The site on this target, a DUF6795 domain-containing protein from Vibrio vulnificus, mixed aromatic and aliphatic side chains with charges of both signs, spread over strands and loops. A binder had to cover the greasy patches without stranding the charged groups beside them. All structures and binding effects described here were computed, not measured.

Target sequence: MNKYVLSPEISGHLTLDGKILENKEIYLECGFLKYRYNDETKTDLNGYFHFDPMIHSQWLKKSPLNQSYSYIGIYIIIEKEKIYLWESLFGYNQPFDFIVNNLKNLNCDLSTSEYLYYFKNTIVPNGVDLMLLSRCDIKGYKRREKYESI

Starting binder, a 69-residue helical miniprotein: QKFQYEIILEIALELLEQSSGSSKKETIAEIKNILKEGPDPKEIAERLFDIARKLIREINEVLEEEEEQ

Backbone model:
């Protein structure tokens, strides 16, 4: 039995143009390949939200058709539109420090532009840089670029 | 050594196999164009990352619709 951490514990603070958004539903999508998990929470009176860790268990460690990926998507819904606070997709299913450290104390403002953040791969020596798309205040990145959808 | 885009390409192709969207052929053509156009591996990785995210969102939306039924 192999266990995969699909999402670490998540805690954060949600604002819109500096104003606290209380009692706002926030959604979590995570998983890899055919295993998809969802969760939801609400901001409290001070705009704070929290998700418990999400763990998946499977029998086979690895197969060509079951490559390990890690997807984490955090979004809210405004007027029937999903607005993402965080999207990460990696070809490694391992708990990277930058993921854990940023997700445990997110500060997200809906008026902020999305940026594509690049992180040094600290688990695989000389590994390719890791990408994260977010409108939250992200720390520990190597560089960032303002996101323009193609 | 693998380029960053090669890992993201593998993910995108796997997601395409799971995709039930009507734009599957268009997405394959877009991937082929990206690979043909660019000698810049960083730009290729960024464009493929965008495609992979869109595929995941499409898959999740289909699954949400099936659960509501």
């Amino acid at each position: 039995m192999n266990k995969y951490v699909l999402s670490p514990e998540i805690s954060g603070h949600l604002t819109l143009d500096g104003k606290i958004l209380e009692n706002k539903e926030i959604y979590l999508e995570c998983g890899f390949l055919k295993y998809r998990y969802n969760d939801e929470t609400k901001t409290d009176l001070n705009g704070y939200f929290h998700f418990d860790p999400m763990i998946h268990s499977q029998w086979l460690k690895k197969s060509p058709l079951n490559q390990s990926y890690s997807y984490i998507g955090i979004y809210i819904i405004i007027e029937k539109e999903k607005i993402y606070l965080w999207e990460s997709l990696f070809g490694y299913n391992q708990p990277f420090d930058f993921i854990v450290n940023n997700l445990k104390n997110l500060n997200c403002d809906l008026s902020t532009s999305e940026y594509l953040y690049y992180f040094k791969n600290t688990i695989v020596p000389n590994g390719v840089d890791l990408m994260l798309l977010s409108r939250c205040d992200i720390k520990g990145y190597k560089r960032r670029e303002k996101y323009e959808s193609i | 050594q693998k380029f960053q885009y090669e890992i993201i390409l593998e993910i995108a192709l796997e997601l395409l196999e799971q995709s039930s969207g009507s734009s599957k052929k268009e997405t394959i053509a877009e991937i082929k164009n990206i690979l043909k156009e660019g000698p810049d591996p960083k730009e290729i990785a960024e464009r493929l990352f965008d495609i992979a995210r869109k595929l995941i969102r499409e898959i999740n939306e289909v699954l949400e619709e099936e659960e509501e039924q």

Each variant was built on the running best, initially the starting design. Changed residues belong to the binder, and the partners they touched belong to the target.

## Variant 1: Gln4, Arg57

Gln4, in a loop, packed on the target's Val128, while Arg57 in helix 3 lay against Tyr84 and formed a salt bridge with Glu87. Consider Gln4 to Pro with Arg57 to His: relative to the start, predicted affinity was raised, and this became the running best. Pro4 rested on Gly127 and made a backbone hydrogen bond with Val128, perhaps helped by proline's rigidity. His57 kept Tyr84 and hydrogen-bonded to Glu87. Either change could have been responsible.

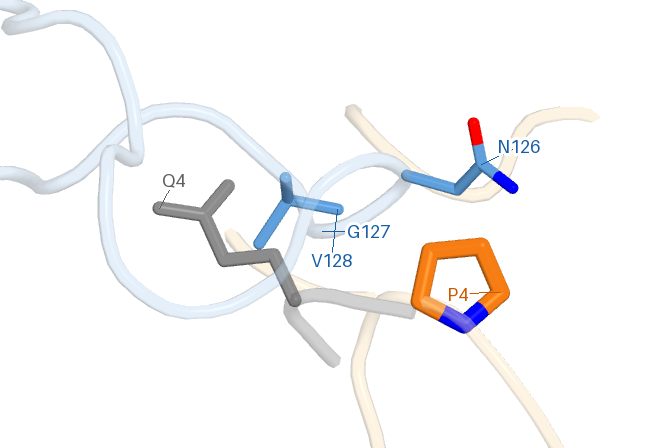
Gln4 to Pro near Gly127 and Val128, with the old binder laid onto the new pose; old side chains are gray, new ones orange and target residues blue. Dashes in these pictures mark polar contacts in a single prediction; the discussion ignores those that don't recur across predictions.

## Variant 2: Leu15, Glu46, Ile59, Asn60

Leu15 in helix 1 touched Tyr69. In helix 3, Glu46 hydrogen-bonded to Tyr118, Ile59 grazed Arg36, and Asn60 hydrogen-bonded to Glu29 and Arg36. As for Leu15 to Trp, Glu46 to Val, Ile59 to Trp and Asn60 to Gln, the binder ended up with far worse predicted binding. No reliable pose emerged; the added bulk or lost hydrogen bonding might explain this.

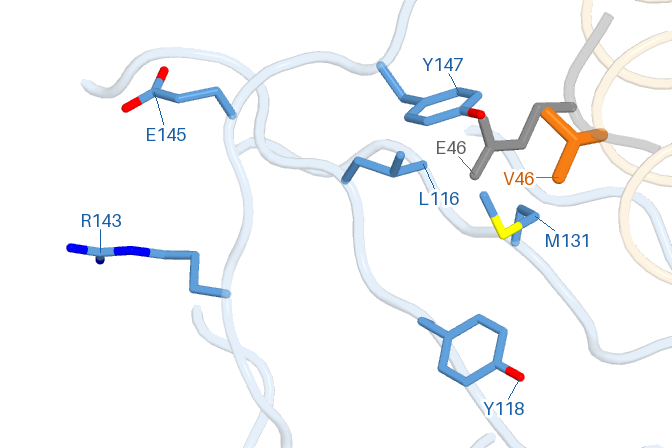
Glu46 to Val, with the target's Leu116, Tyr118 and Met131.

## Variant 3: Glu14, Ile56

Glu14 in helix 1 lay against Gln67 and Tyr69, and Ile56 in helix 3 against Tyr71 and Leu89. Per the model, Glu14 to Thr with Ile56 to Leu probably impaired recognition of the target. Thr14 retained only Tyr69, and Leu56 only Tyr71. Threonine's shorter reach and weaker preference for helices may have contributed.

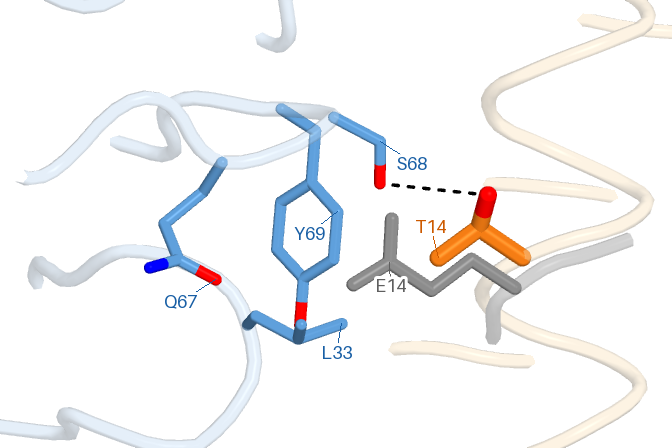
Glu14 to Thr, beside the target's Gln67 and Tyr69.

## Variant 4: Asp50, His57, Glu58, Glu68

Asp50 hydrogen-bonded to Tyr147 and His57 to Glu87; Glu58 and Glu68, also in helix 3, had no lasting partners. Together, Asp50 to Leu, His57 to Arg, Glu58 to Ala and Glu68 to Lys appeared to impair modelled binding severely. Leu50 packed on Tyr147 and Arg57 paired with Glu87, but the binder shifted and its Pro4 left Gly127 and Val128. The local contacts did not explain the shift.

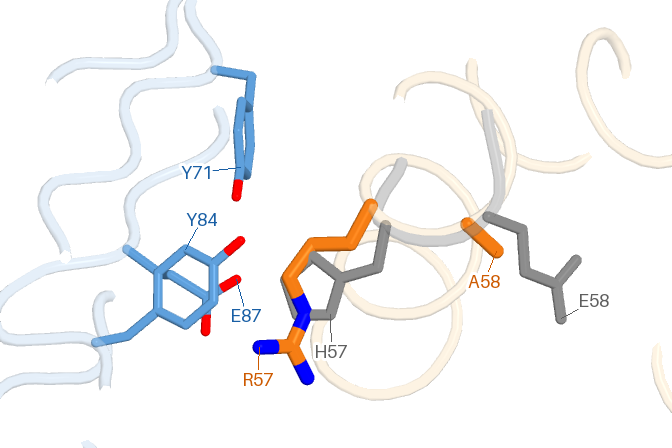
His57 to Arg and Glu58 to Ala, with the target's Tyr71, Tyr84 and Glu87.

## Variant 5: Glu26, His57

Glu26 in helix 2 made no steady contact, while His57 met Tyr84 and Glu87. With Glu26 to Lys and His57 to Arg, predicted affinity fell below the running best. Arg57 touched Tyr71 and Tyr84 and formed a salt bridge with Glu87, but the binder's Arg53 lost its hydrogen bond to Tyr147. Compact histidine may have suited this spot better, although the charge reversal at 26 could also have mattered.

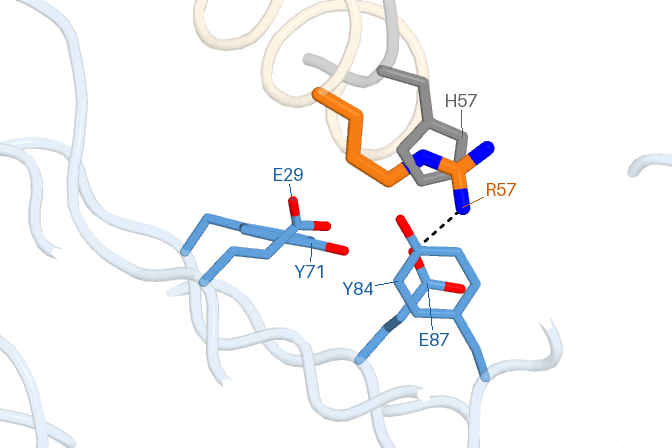
His57 to Arg, among the target's Tyr71, Tyr84 and Glu87.

## Variant 6: Glu10, Phe49

Glu10 in helix 1 brushed Gln67, and Phe49 in helix 3 sat on Leu116, Met131 and Leu133. After Glu10 to Gln and Phe49 to Tyr, the binder was predicted to bind worse. Gln10 had no steady partner. Tyr49 hydrogen-bonded to the Glu87 backbone and kept Met131 but lost both leucines, suggesting that satisfying the hydroxyl drew the ring off its hydrophobic patch.

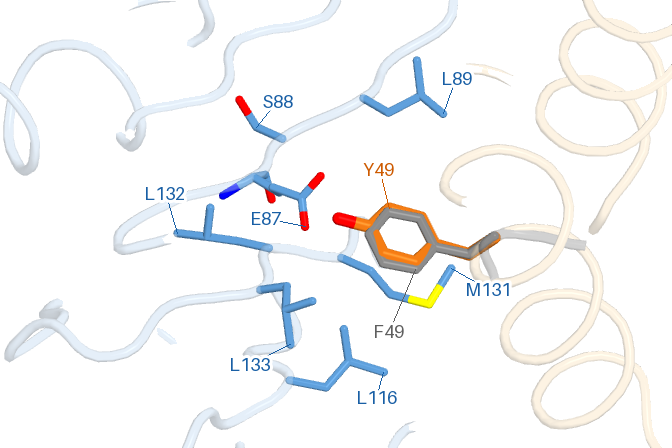
Phe49 to Tyr, with the target's Glu87, Leu116, Met131 and Leu133.

## Variant 7: Glu14, Glu46, Asp50, Ala52

Glu14 touched Gln67 and Tyr69, Glu46 hydrogen-bonded to Tyr118 and Asp50 to Tyr147, and Ala52 in helix 3 just reached Leu89. Per the model, Glu14 to Met, Glu46 to Arg, Asp50 to Pro and Ala52 to Ser probably impaired recognition greatly. The complex could not be placed with confidence. Proline in the middle of helix 3 was a plausible cause, since it cannot donate a backbone hydrogen bond.

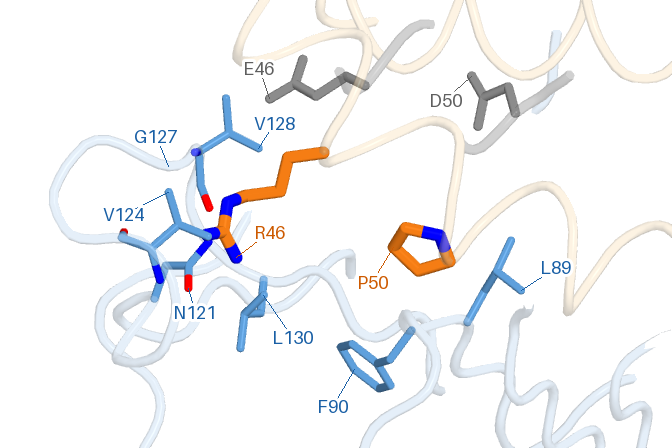
Glu46 to Arg and Asp50 to Pro, laid onto the earlier design's pose, with the target's Leu89, Phe90 and Val128.

## Variant 8: Ile11, Arg53, His57, Asn60

Ile11 in helix 1 packed on Tyr69 and Leu89. Along helix 3, Arg53 formed a salt bridge with Glu87, His57 hydrogen-bonded to it, and Asn60 bonded to Glu29 and Arg36. Ile11 to Val, Arg53 to Leu, His57 to Trp and Asn60 to Arg appeared to weaken predicted binding sharply. The pose moved, leaving Val11 in only faint contact. Leu53 found Tyr71, Leu89 and Leu133, Trp57 lay on Tyr84, and Arg60 paired with Glu29. Glu87 had lost these polar partners, a cost the new contacts may not have repaid.

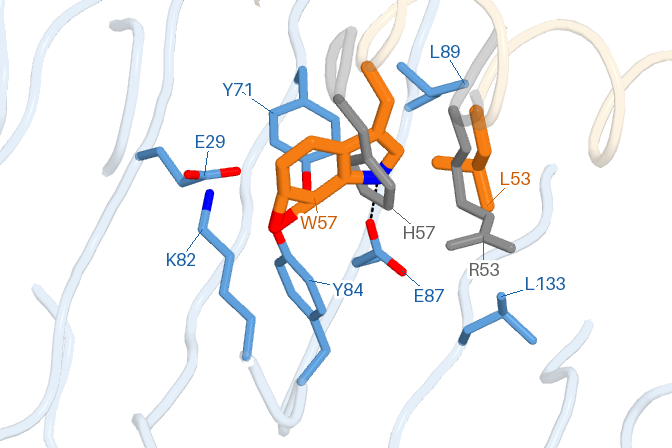
Arg53 to Leu and His57 to Trp, with the target's Tyr71, Tyr84 and Glu87.

## Variant 9: Glu46, Phe49

Glu46 hydrogen-bonded to Tyr118 and packed on Met131, while Phe49 covered Leu116, Met131 and Leu133. Consider Glu46 to Asp with Phe49 to Leu: computed affinity dropped steeply, and no dependable pose remained. Both changes preserved chemical character but shortened the side chain, so reach probably mattered at one or both positions.

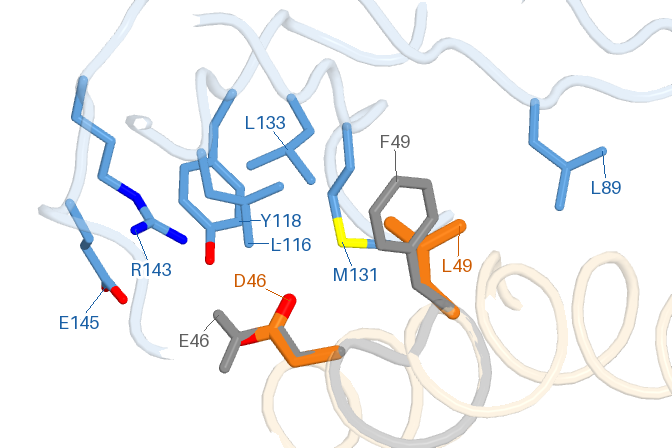
Glu46 to Asp and Phe49 to Leu, laid onto the earlier design's pose, near the target's Tyr118, Met131 and Leu133.

## Variant 10: Leu13, Glu14, Arg53, Glu58

Leu13 in helix 1 and Glu58 had no steady partners; Glu14 touched Gln67 and Tyr69, and Arg53 bonded to Glu87 and Tyr147. As for Leu13 to Glu, Glu14 to Leu, Arg53 to Ile and Glu58 to Ala, modelled binding ended up far worse. The binder shifted, taking Leu14 to Phe32. Ile53 packed against Glu87 without offsetting its charge, again suggesting a need for a positive partner there.

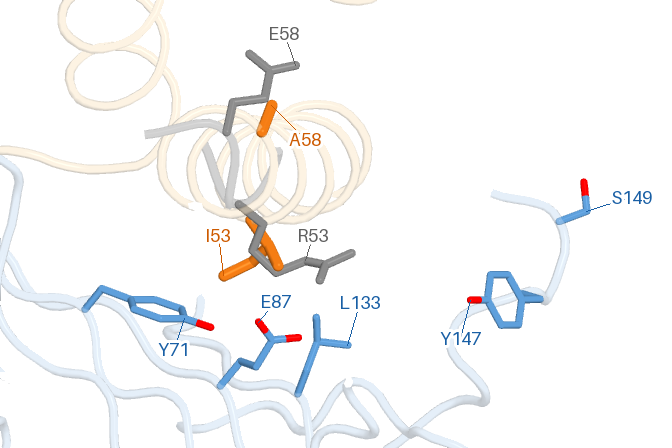
Arg53 to Ile and Glu58 to Ala, with the target's Tyr71, Glu87 and Leu133.

## Variant 11: Glu14, Lys42, Glu46, Ala52

Glu14 lay on Gln67 and Tyr69, Glu46 bonded to Tyr118, and Ala52 skimmed Leu89. Lys42 in helix 3 paired with Glu145 but sat near the positive Arg143. Per the model, Glu14 to Gln, Lys42 to Leu, Glu46 to Gln and Ala52 to Phe probably damaged recognition badly. No trustworthy pose was found. Crowding by Phe52 was one possibility, though every variant altering Glu46 had fared this way.

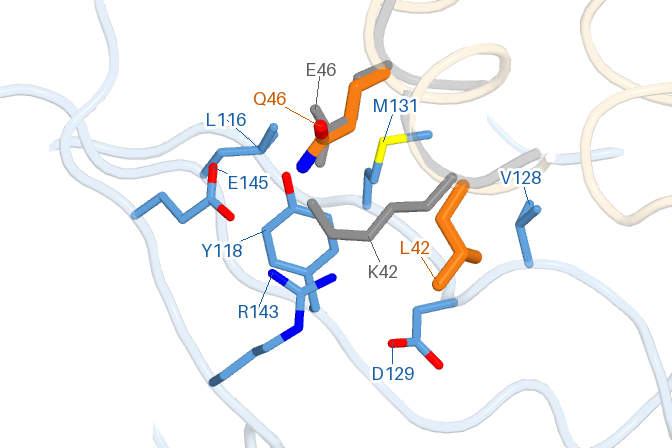
Glu46 to Gln and Lys42 to Leu, laid onto the earlier design's pose, near the target's Tyr118, Arg143 and Glu145.

## Variant 12: Lys42

Lys42 packed on Tyr118 and Arg143, attracted by Glu145 but repelled by the arginine. Lys42 to Gln alone appeared to improve predicted binding, and this became the running best. Gln42 kept Tyr118 and hydrogen-bonded to the Asp129 backbone, while the binder's Phe49 gained Leu132. Removing the repulsion and adding that bond apparently outweighed the lost salt bridge.

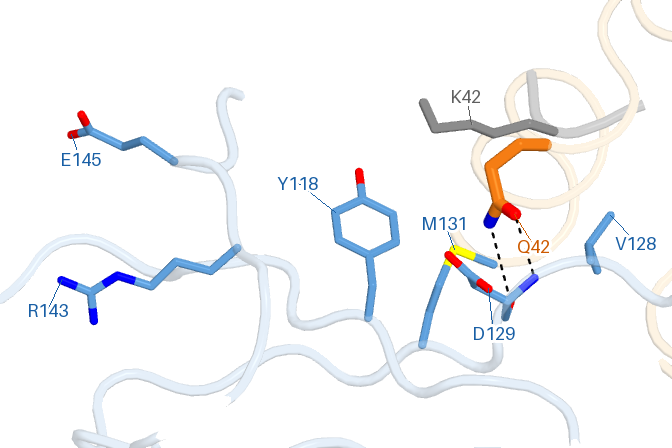
Lys42 to Gln, with the target's Tyr118, Asp129, Arg143 and Glu145.

## Variant 13: Ile11, Ile59

Ile11 packed on Tyr69 and Leu89, and Ile59 only grazed Arg36. With Ile11 to Met and Ile59 to Val, predicted affinity was lowered relative to the running best. The pose shifted: Met11 moved to Phe32 and Leu33, Val59 met Leu33, and the binder's Pro4 lost its backbone bond to Val128. Flexible methionine may have positioned helix 1 less firmly than isoleucine.

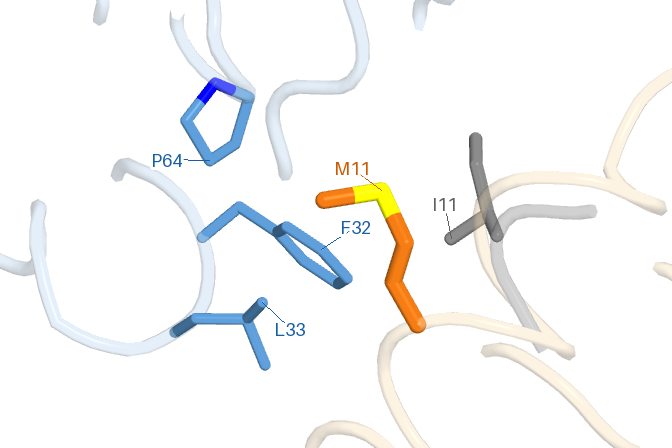
Ile11 to Met near the target's Phe32 and Leu33, with the old binder laid onto the new pose.

## Variant 14: Ser19, Asp50, Ile56, Glu68

Asp50 by now formed a salt bridge with Lys146, and Ile56 touched Tyr71 and Leu89; Ser19, in a loop, and Glu68 had no steady contacts. After Ser19 to Ala, Asp50 to Leu, Ile56 to Val and Glu68 to Ala, the binder was predicted to bind better and became the running best. Leu50 packed on Lys146 and Val56 on Tyr71. Elsewhere, the binder's Gln18 gained Tyr69 and its Arg53 paired with Glu114, which may have helped. No single change could be credited, but Leu50, also present in variant 4, was evidently tolerable here.

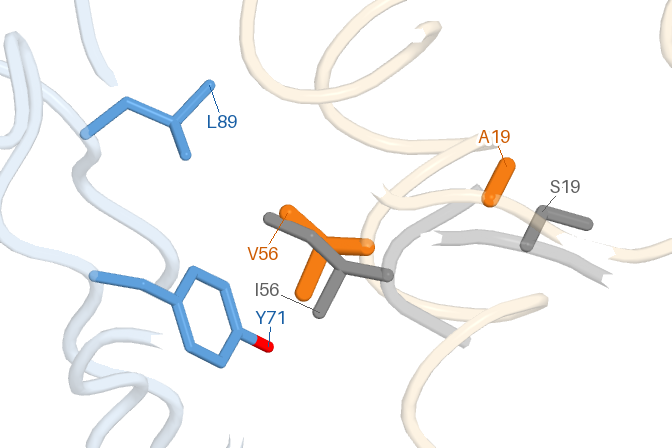
Ile56 to Val and Ser19 to Ala, with the target's Tyr71 and Leu89.

## Variant 15: Ile7

Ile7 in helix 1 nestled against Phe90, Ile123 and Val124. Per the model, Ile7 to Met probably impaired recognition. Met7 touched Gly91 instead, and the binder's Glu6 and Ile8 lost Val124 and Phe90, respectively. With nothing else changed, branched isoleucine seemed the better fit to this hydrophobic cluster.

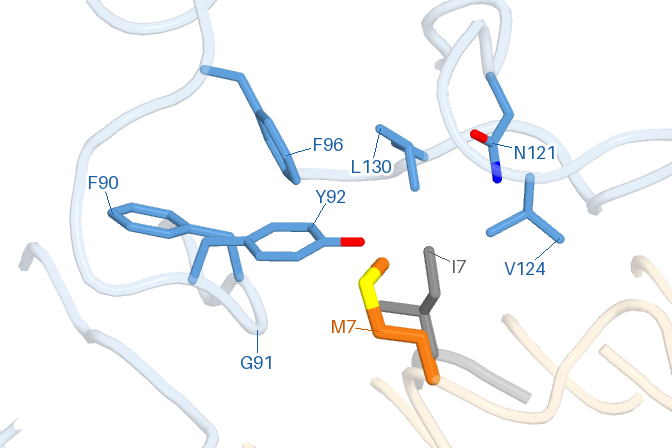
Ile7 to Met, among the target's Phe90, Gly91 and Val124.

## Variant 16: Glu14, Gln18, Ala45, Glu67

In helix 1, Glu14 hydrogen-bonded to Ser68 and Gln18 to Tyr69. In helix 3, Ala45 touched Val128 and Glu67 paired with Arg36. Glu14 to Asp, Gln18 to Met, Ala45 to Leu and Glu67 to Ile appeared to impair computed binding heavily. Asp14 scarcely reached Gln67, Met18 moved to Leu33, Leu45 met Met131, and Ile67 had no lasting partner. Losing polar bonds on both helices was a likely cause.

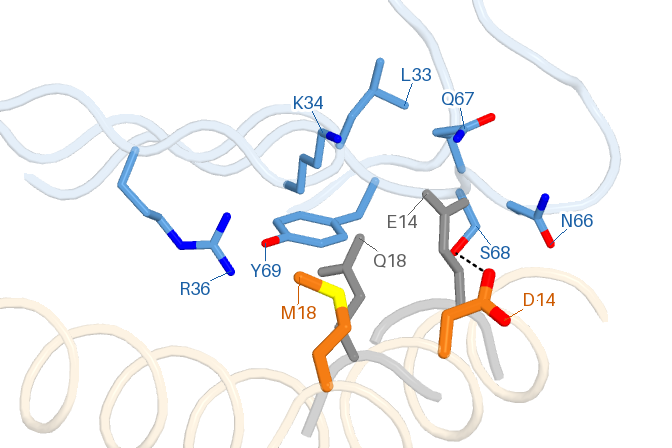
Gln18 to Met and Glu14 to Asp, with the target's Leu33, Gln67, Ser68 and Tyr69.

## Variant 17: Ile11, Pro41, Glu43, Glu64

Ile11 packed on Ser68, Tyr69 and Phe90. In helix 3, Pro41 brushed Val128, Glu43 had no steady contact, and Glu64 paired with Arg36 and Lys82. Consider Ile11 to Tyr, Pro41 to Ala, Glu43 to Gln and Glu64 to Asp: predicted affinity was lowered. Asp64 kept its salt bridges, and little changed at 41 or 43. Tyr11 lay on Tyr69 and Leu89, while the binder's Ile7 lost Phe90 and Ile123, so the larger ring may have displaced helix 1.

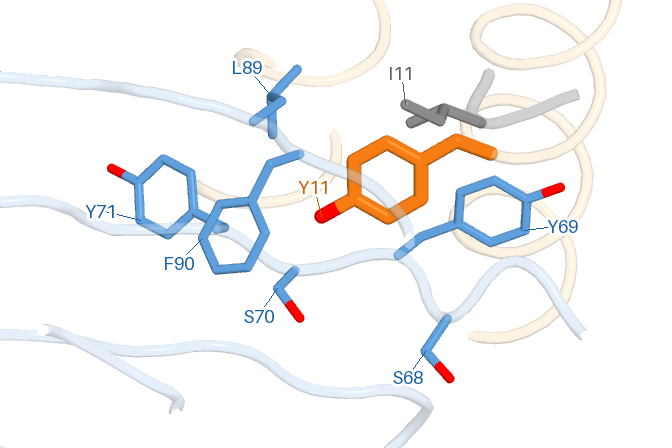
Ile11 to Tyr, with the target's Tyr69, Leu89 and Phe90.

## What the predictions favored

The best design was variant 14, which carried the changes from variants 1 and 12. It had a confidently modelled interface and far better predicted binding than the start.

Final sequence: QKFPYEIILEIALELLEQASGSSKKETIAEIKNILKEGPDPQEIAERLFLIARKLVHEINEVLEEEEAQ

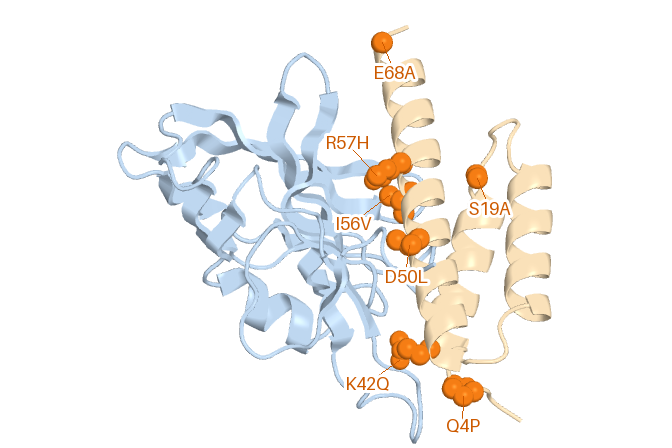
The final complex, with the target pale blue, the binder pale orange and side chains differing from the start as orange spheres.

The predictions favored hydrophobic side chains of particular shapes: binder Ile7 against the target's Phe90, Ile123 and Val124, Ile11 against Tyr69 and Phe90, and Phe49 on the patch around Leu116, Met131 and Leu133. Binder Pro4 lay along the loop at Gly127 and Val128, with Leu50 on Lys146 and Val56 on Tyr71.

Around these, they favored polar groups with enough reach. Binder Glu14 and Gln18 met the target's Ser68 and Tyr69, Glu46 met Tyr118 and Arg144, and Arg53 and His57 served Glu87. Binder Asn60 bonded to Glu29, Glu64 and Glu67 paired with Arg36, and neutral Gln42 bonded to the Asp129 backbone.

The clearest things to avoid, each tested alone, were methionine at binder position 7 and lysine at 42. Evidence from combined changes also argued against replacing Ile11, Glu14, Glu46 or Phe49, putting a hydrophobic residue at 53, or placing proline in the middle of helix 3.